# Reading a nanobody interface with RsfS

The target is ribosomal silencing factor RsfS from Geobacteraceae, a member of a protein family that keeps the large and small ribosomal subunits from joining. The site considered here spans a set of strands and the helices and loops beside them. The binder is a 122-residue nanobody.

Target sequence: MQDKEILTAEERAIKCAAFALDKKALDVKVLEIKKISSIADYLVLATGRSDRQVMAMADSVKQSMKPFDRPIDMEGYEQGRWVVIDYGDVIVHLFLEEVRKIYNLDELWQRAPQIEIPEEYLWENKGA

Starting nanobody: QVQLQESGGGLVQPGGSLRLSCAASGFNFRYSIMSWVRQAPGEGREWVSSILFLEDVTYYADSVKGRFTIARDNVKNTLYLLMDSLKSDDTAVYYCAKGDLGTIDEDEFNYWGQGTQVTVSS

Folding the sequences together gives this model.
Amino acid sequence: MQDKEILTAEERAIKCAAFALDKKALDVKVLEIKKISSIADYLVLATGRSDRQVMAMADSVKQSMKPFDRPIDMEGYEQGRWVVIDYGDVIVHLFLEEVRKIYNLDELWQRAPQIEIPEEYLWENKGA
Amino acid sequence: QVQLQESGGGLVQPGGSLRLSCAASGFNFRYSIMSWVRQAPGEGREWVSSILFLEDVTYYADSVKGRFTIARDNVKNTLYLLMDSLKSDDTAVYYCAKGDLGTIDEDEFNYWGQGTQVTVSS
Repeated sequence: MQDKEILTAEERAIKCAAFALDKKALDVKVLEIKKISSIADYLVLATGRSDRQVMAMADSVKQSMKPFDRPIDMEGYEQGRWVVIDYGDVIVHLFLEEVRKIYNLDELWQRAPQIEIPEEYLWENKGA
Repeated sequence: QVQLQESGGGLVQPGGSLRLSCAASGFNFRYSIMSWVRQAPGEGREWVSSILFLEDVTYYADSVKGRFTIARDNVKNTLYLLMDSLKSDDTAVYYCAKGDLGTIDEDEFNYWGQGTQVTVSS
């Protein structure tokens, strides 16, 4: 391997999910959408309890992904209600819970296969 | 400066069709949620439809579902509302609107066009 590990889009999506979980993200999903949409290969959905947690999750994903990828764009960071981090073939959606329910990308993409997040990345919400 | 300009309204008979356009400039249109909101005479504003920056992600009010289609052209920075099977209840001024990501109420939309009149009358 070269100094930087070359990851597939799926592996990068799982990394994005893991980095959101490092900030105790809730309801994290990795959805494979490449067979049903041309917008990306994978979506990562995650929820924070507050705008500050959503911003912290976004910071975690962006900073920790530097060895692997750089975002094409990031939108919504300043408000912390819905942050989108666009890596091209992977798009990360970080929501406040209320916003996630209203826009309901979960139901929209319910036919997409979910990629299992390895258990070592899962963080139980202790002392929530 | 955010600018939104609607066009395509007019007088149409019940059952007819119209296509509304909204020319947008001064912001990152590609990564914006765009919406149509309408206001009938003497009524409050009613959210009609929204489209996310993802082409396949659209939302409709129950009153228009199956009859209206929202679409966007990220090359031309143009939002569309294709209205079919128009009813007299659809008579309103139609506004193109933009809010920040995560906006959940039309009261939080911070940029509006001037509106285009749609009149459905026999």

Numbering runs sequentially along each chain and follows no antibody scheme. All structures and outcomes here are computed predictions of the interface, not measurements.

The target's strands present Trp82, Val84 and His93, with acidic Asp73, Glu75 and Asp86 nearby. Its helices add Val99, Ile102, Tyr103 and Leu108, and its loops supply Ile39 and Arg81. The nanobody meets this surface with all three binding loops, CDR1, CDR2 and CDR3. Each mutant is built from, and compared with, the best design so far, called the parent.

## 1. Y31P + L52T + F53I + L54H

In the binder's CDR1, Tyr31 lies against target Glu75 and hydrogen-bonds to Asp86. In its CDR2, Leu52 touches target Trp82 and Tyr103, Phe53 touches Val84 and His93, and Leu54 touches Ile39.

Our model estimates that these swaps diminish binding, so the parent stays. No reliable pose emerges, leaving the new contacts unknown. Losing the tyrosine hydroxyl and making CDR2 more polar could both contribute.

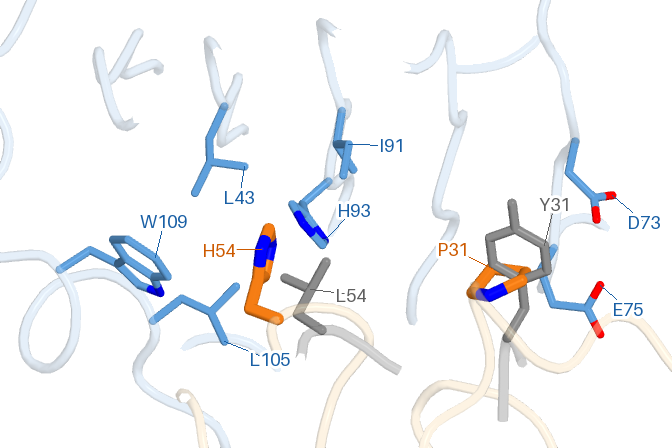
L54H and Y31P near target Glu75, His93 and Trp109, with old side chains in gray, new ones in orange and target residues in blue. Dashes in these pictures mark polar contacts in a single prediction; the discussion ignores those that don't recur across predictions.

## 2. L54I

Binder Leu54 touches only Ile39, in a target loop. Isoleucine keeps its size but branches closer to the backbone.

Given L54I, the mutant is expected to surpass the parent in binding, and it becomes the new parent. Ile54 nestles against target Trp82, His93, Leu105 and Trp109, while binder Glu55 gains contacts with target Ser37 and Trp109. This fuller packing probably outweighs the contacts lost at binder positions 52, 53 and 59.

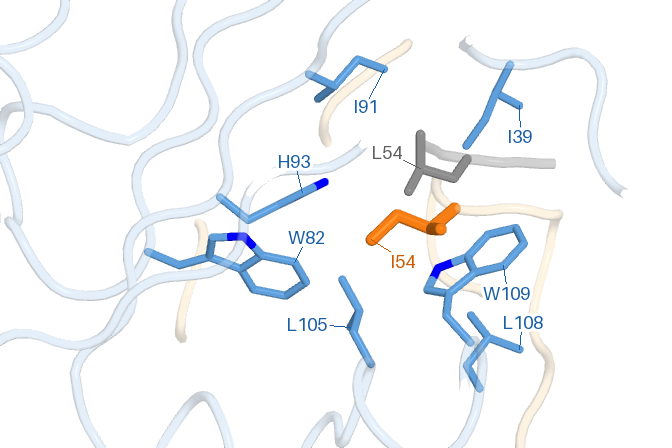
L54I with target Ile39, Trp82, His93, Leu105 and Trp109.

## 3. Y31F + I33L + L101F + T103V

Binder Tyr31 hydrogen-bonds to target Asp86, and its CDR1 neighbor Ile33 touches target Trp82 and Tyr103. In CDR3, Leu101 meets target Glu75, Gly76 and Trp82, while the Thr103 backbone bonds to target Tyr103.

Against the target, this mutant is predicted to perform worse than the parent and is dropped. Phe31 cannot make the Asp86 bond, and Leu33 loses Trp82. Phe101 touches Trp82 and Val84, and Val103 keeps the backbone bond. The missing tyrosine hydroxyl is a plausible cost, though it is not tested alone.

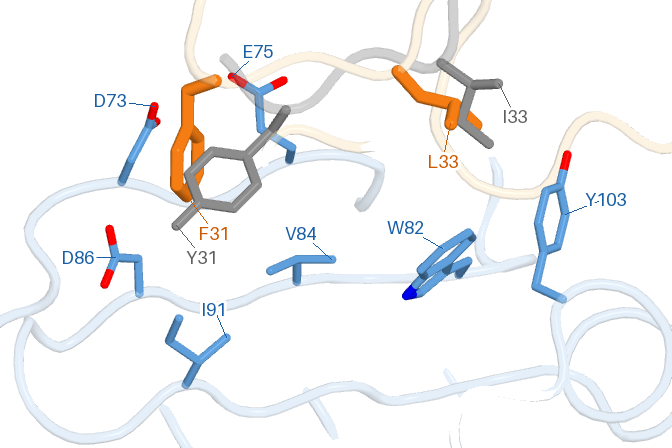
Y31F and I33L with target Trp82, Asp86 and Tyr103.

## 4. I104L

Ile104, in the binder's CDR3, rests on Ile102 of a target helix.

The I104L swap is predicted to enhance affinity and is carried forward. Leu104 keeps that contact and adds target Glu98 and Val99. Branching farther from the backbone seems to help it cover the helix in this setting.

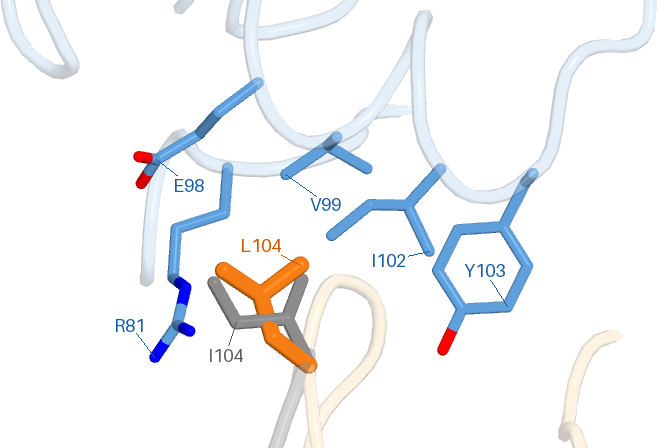
I104L with target Glu98, Val99 and Ile102.

## 5. I54L + V57A + D100P + L104I

Two swaps restore starting residues, replacing binder Ile54 near target Trp109 and binder Leu104 on the helix. The others alter binder Val57, which touches target Leu108, and binder Asp100, which touches target Gln79.

When this set is modeled, the complex is essentially unaffected, and the parent stays. Ala57 only grazes Leu108, while Pro100 keeps Gln79. Leu54 now reaches target Leu105, Leu108 and Trp109 as well as Ile39, and Ile104 matches the contacts of Leu104. Both pack more broadly than at the start, which may explain the tie.

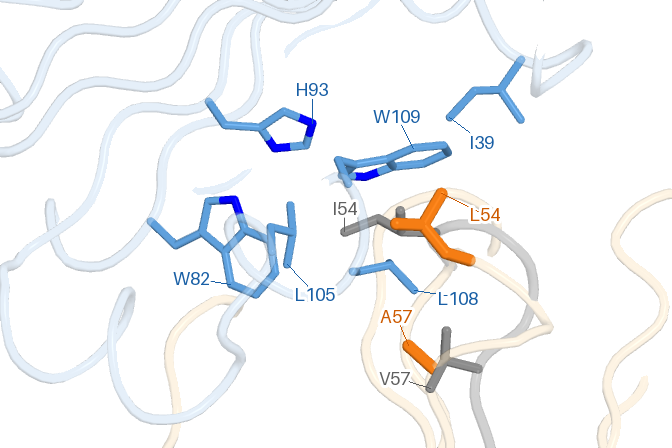
I54L and V57A with target Ile39, Leu105, Leu108 and Trp109.

## 6. N28D + R30G + V57Q + D100Y

In CDR1, Asn28 hydrogen-bonds to target Asp73, and Arg30 brushes target Asp86. Binder Val57 and Asp100 touch target Leu108 and Gln79, respectively.

Our model estimates that this combination sharply diminishes binding, and it is discarded. Gln57 and Tyr100 keep their partners, but Gly30 has no lasting contact, and Asp28 sits close to target Asp73 and Glu75. Adding a negative charge while removing a positive one beside this acidic patch is the likeliest problem.

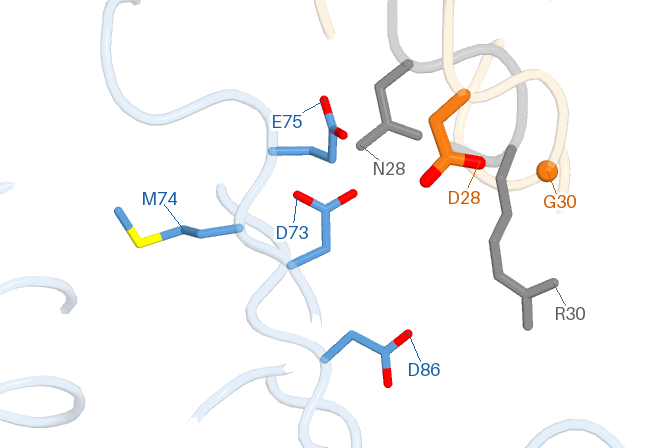
N28D and R30G with target Asp73, Glu75 and Asp86.

## 7. E55I

Binder Glu55, in CDR2, hydrogen-bonds to target Ser37 and leans on Trp109.

Given E55I, the mutant is expected to fall short of the parent in binding and is not kept. Ile55 finds target Trp82 and Leu105, and binder Arg30 gains a salt bridge to Asp86. However, the bonds to target Ser37 and Asp73 vanish, and binder Ile33 and Phe53 lose Trp82. With these neighbors, the rearrangement apparently costs more than it returns.

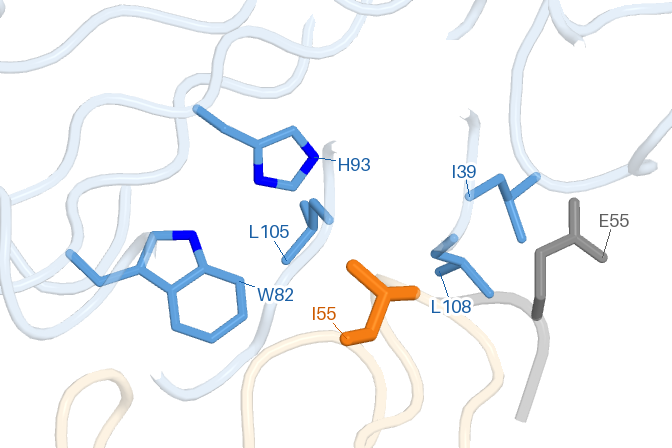
E55I near target Trp82 and Leu105, with the old binder laid onto the new pose.

## 8. R30K + I54L + G102S + E108D

Binder Arg30 skims target Asp86, and Ile54 sits among target Trp82, His93, Leu105 and Trp109. In CDR3, Gly102 lightly touches target Arg81, Trp82 and Val99, while Glu108 forms a salt bridge with Arg81.

Against the target, this mutant is predicted to perform far worse, so the parent stands. Its placement is too uncertain for contacts to explain why. Serine might crowd the space glycine occupies, and the shorter aspartate might not reach Arg81.

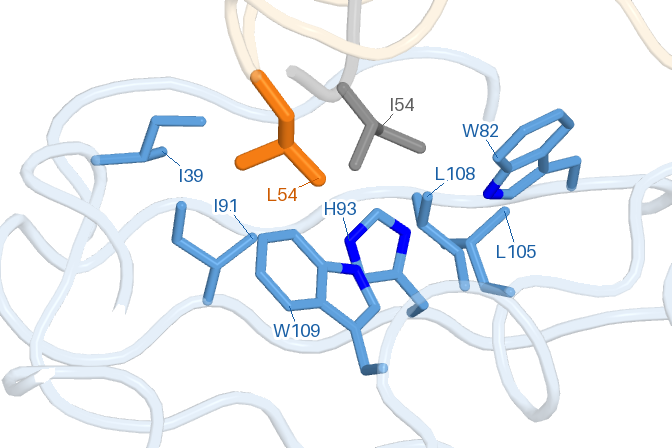
I54L with target Trp82, Ile91, His93 and Trp109.

## 9. L52I

Binder Leu52 lies against the helical target residue Tyr103.

The L52I swap reduces predicted affinity and is set aside. Ile52 still touches Tyr103, and binder Phe53 gains target His93, but binder Ile33 loses Trp82. The altered branching may disturb nearby packing in this parent, although such small changes are a thin explanation.

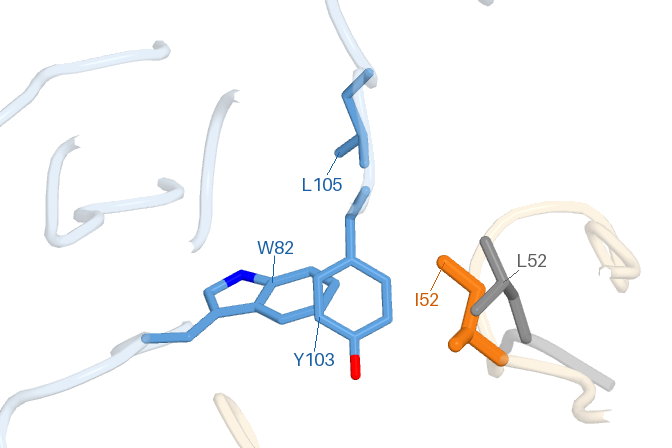
L52I with target Trp82, Tyr103 and Leu105.

## 10. F53R

The ring of binder Phe53 covers Trp82 and Val84 on the target's strands.

When F53R is modeled, the complex is destabilized, and the parent is retained. Arg53 finds no stable partner, and neighboring contacts shuffle, with binder Ile54 losing Trp82. A flexible, charged side chain probably cannot replace the ring's nonpolar packing, and the surrounding residues do not seem to make up for it.

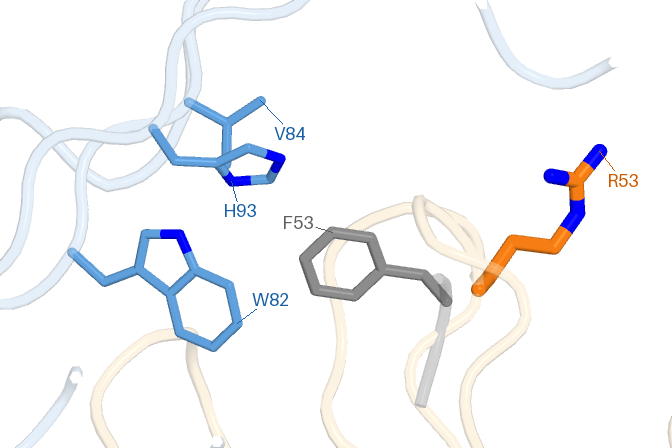
F53R with target Trp82, Val84 and His93.

## 11. F53E

The same binder ring, over target Trp82 and Val84, now gives way to a negative charge.

Our model estimates that F53E greatly diminishes binding, so the parent stays. There is no trustworthy pose to inspect. Either charge is unfavorable here, suggesting that this version of CDR2 depends on Phe53 for hydrophobic contact.

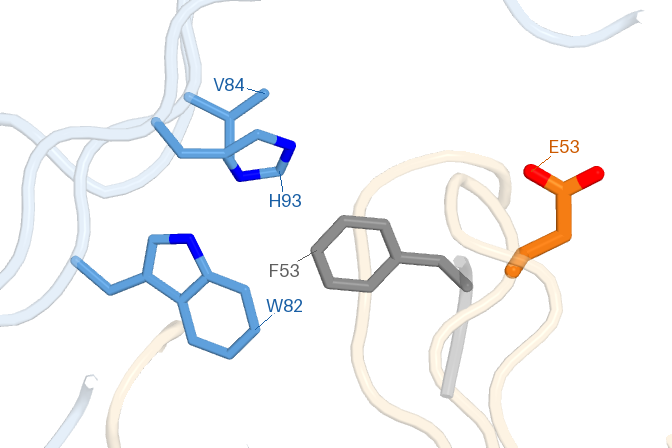
F53E with target Trp82, Val84 and His93.

## 12. N28T + I54L + D100E + L104I

Binder Asn28 bonds to target Asp73, and Asp100 touches target Gln79. Binder Ile54 occupies the patch around Trp109, while Leu104 spans target Glu98, Val99 and Ile102.

Given these swaps, the mutant is expected to bind less well than the parent and is dropped. Glu100 keeps Gln79, but Thr28 loses the hydrogen bond, Leu54 touches only Ile39, and Ile104 loses Val99. The two restored residues pack less broadly than in mutant 5, which may contribute to the different result.

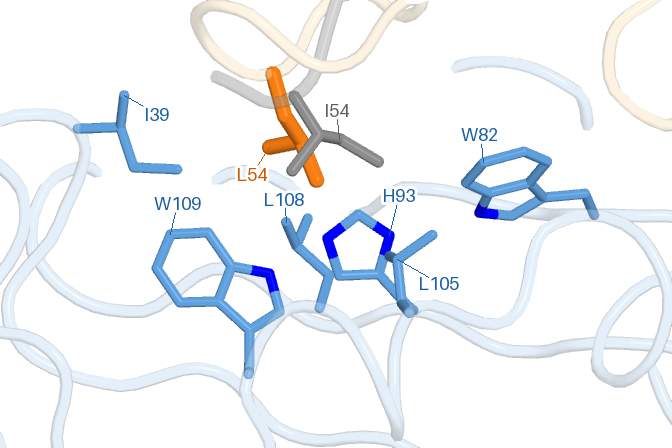
I54L with target Ile39, Trp82, Leu105 and Trp109.

## 13. D100P

Binder Asp100, in CDR3, touches target Gln79. Proline removes its charge and restricts the backbone.

Against the target, the D100P mutant is predicted to perform on par with the parent, which stays. Pro100 touches Gln79, as tyrosine and glutamate do at this position, so the contact seems to demand little specific chemistry.

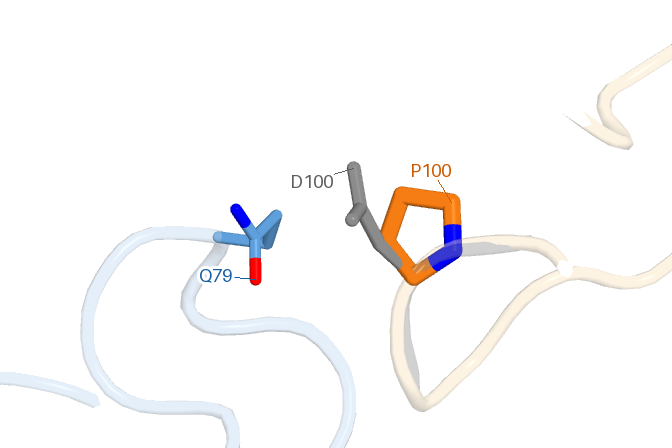
D100P with target Gln79.

## 14. L52I + F53E + E55I + V57A

All four swaps fall in the binder's CDR2. Leu52 touches target Tyr103, Phe53 covers Trp82 and Val84, Glu55 meets Ser37 and Trp109, and Val57 touches Leu108.

Together, the swaps are predicted to enhance affinity, and this mutant becomes the parent. Ile52 touches target Trp82 and Tyr103, Ile55 spans Trp82, Leu105 and Leu108, and Ala57 retains Leu108. Glu53 merely grazes target Ile39. Binder Asp56 takes over the Ser37 hydrogen bond, Ile54 trades target Trp82 for Ile91, and Arg30 forms a salt bridge with Asp86. Binder Asn28 loses its Asp73 bond, and Ile33 loses Trp82.

Three of these swaps are unfavorable alone, so their effects do not simply add. Plausibly, Ile55 takes over the packing role of Phe53, letting Glu53 stay at the margin while Asp56 replaces the polar contact.

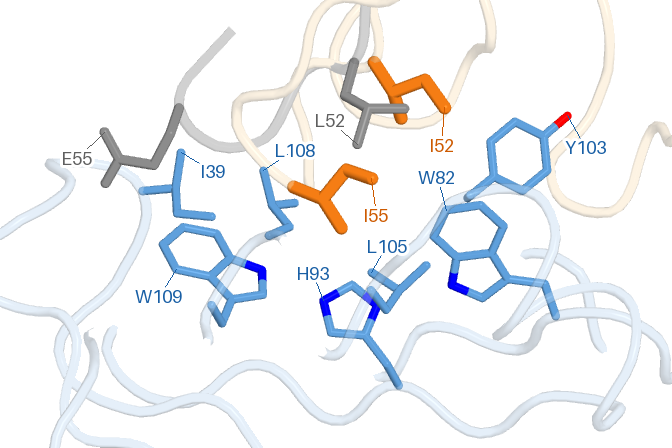
E55I and L52I near target Trp82, Tyr103, Leu105 and Leu108, with the old binder laid onto the new pose.

## 15. L101G

Binder Leu101 reaches from CDR3 to target Trp82 and Val84.

When L101G is modeled, the complex is destabilized, so leucine stays. Gly101 makes no persistent contact, binder Thr103 loses its backbone bond to target Tyr103, and binder Leu104 loses Glu98. Removing the side chain probably both leaves a gap and loosens the loop.

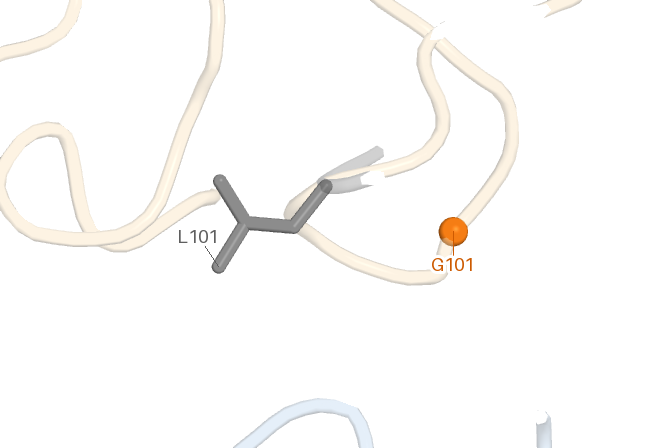
L101G with the old binder laid onto the new pose and no target residue close enough to draw.

## 16. D56Y

Binder Asp56 hydrogen-bonds to Ser37 and touches Ile39, both target loop residues.

Our model estimates that D56Y greatly diminishes binding, and the swap is rejected. Tyr56 touches target Ser37, Ile39 and Trp109, but the hydrogen bond is gone. Binder Ile55 also loses Leu108, and Leu104 loses Glu98. A bulky ring appears to be a poor substitute for a short polar partner, even though it touches more of the target.

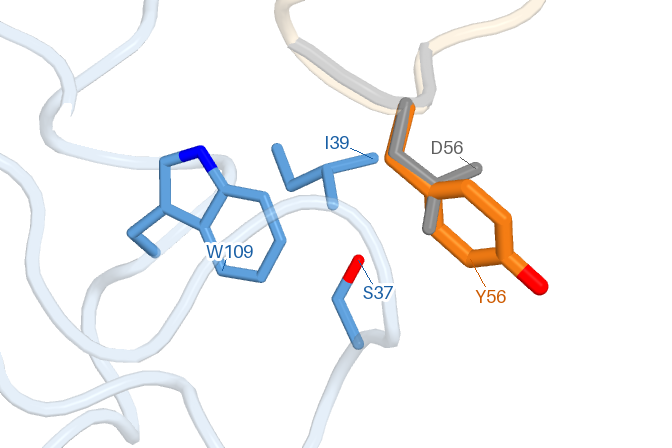
D56Y with target Ser37, Ile39 and Trp109.

## 17. A57F

The small binder residue Ala57 sits against target Leu108.

Given A57F, the mutant is expected to fall short of the parent in binding, so alanine remains. Phe57 touches Leu108, but binder Ile55 no longer does. The ring may displace its neighbor without finding a new partner of its own.

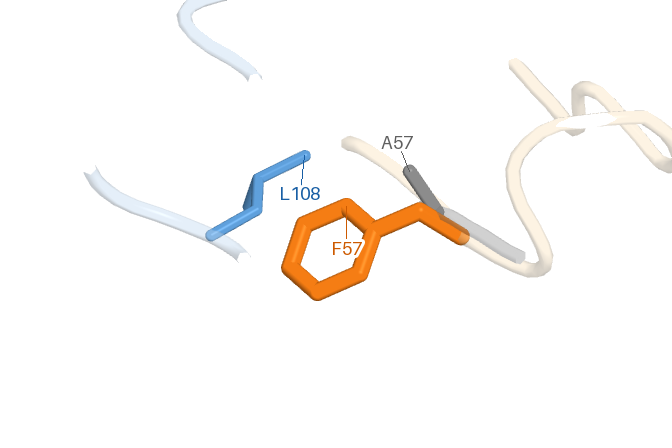
A57F with target Leu108.

## 18. G102M

Binder Gly102 hydrogen-bonds through its backbone to target Arg81.

Against the target, the G102M mutant is predicted to perform worse than the parent and is not kept. Met102 touches target Gln79 and loses the Arg81 bond. Despite some gains elsewhere, binder Tyr31, Ile33 and Ile52 all give up packing. Glycine's size or flexibility probably lets CDR3 approach closely.

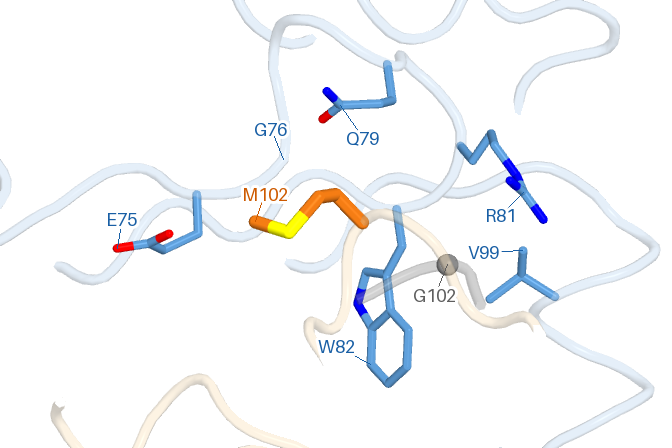
G102M with target Gln79, Arg81 and Trp82.

## The resulting design

The best design is mutant 14, which carries L52I + F53E + L54I + E55I + V57A + I104L relative to the start. It is predicted to bind far better than the starting nanobody, and its interface is modeled with confidence.

Final sequence: QVQLQESGGGLVQPGGSLRLSCAASGFNFRYSIMSWVRQAPGEGREWVSSIIEIIDATYYADSVKGRFTIARDNVKNTLYLLMDSLKSDDTAVYYCAKGDLGTLDEDEFNYWGQGTQVTVSS

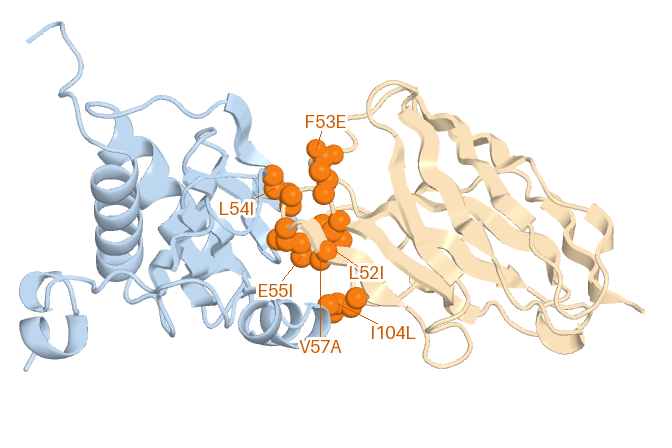
The whole final complex, with the target in pale blue, the binder in pale orange and side chains that differ from the start as orange spheres.

## What this target wants from a binder

The predictions favor a center of branched hydrophobic side chains. Binder Ile52, Ile55 and Leu101 gather around target Trp82, with Ile55 extending to Leu105 and Leu108. Binder Ile54 covers target Ile91 and His93, and Leu104 lies along target Glu98, Val99 and Ile102. Target Tyr103 is held by binder Ile33, Ile52, Tyr59 and the Thr103 backbone.

Around that center, they favor matched polar partners: binder Arg30 and Tyr31 for target Asp86, a short hydrogen-bonding Asp56 for Ser37, and Glu108 and the Gly102 backbone for Arg81. Of these, only positions 56 and 102 are tested by single swaps. Binder position 57 suits a small side chain, while position 100 accepts aspartate or proline.

The predictions argue against bulk at binder positions 56, 57 and 102, against stripping away Leu101, and probably against negative charge facing target Asp73 and Glu75. Charge at binder position 53 is tolerated only alongside other CDR2 swaps that appear to replace its packing, so that loop is best designed as a unit.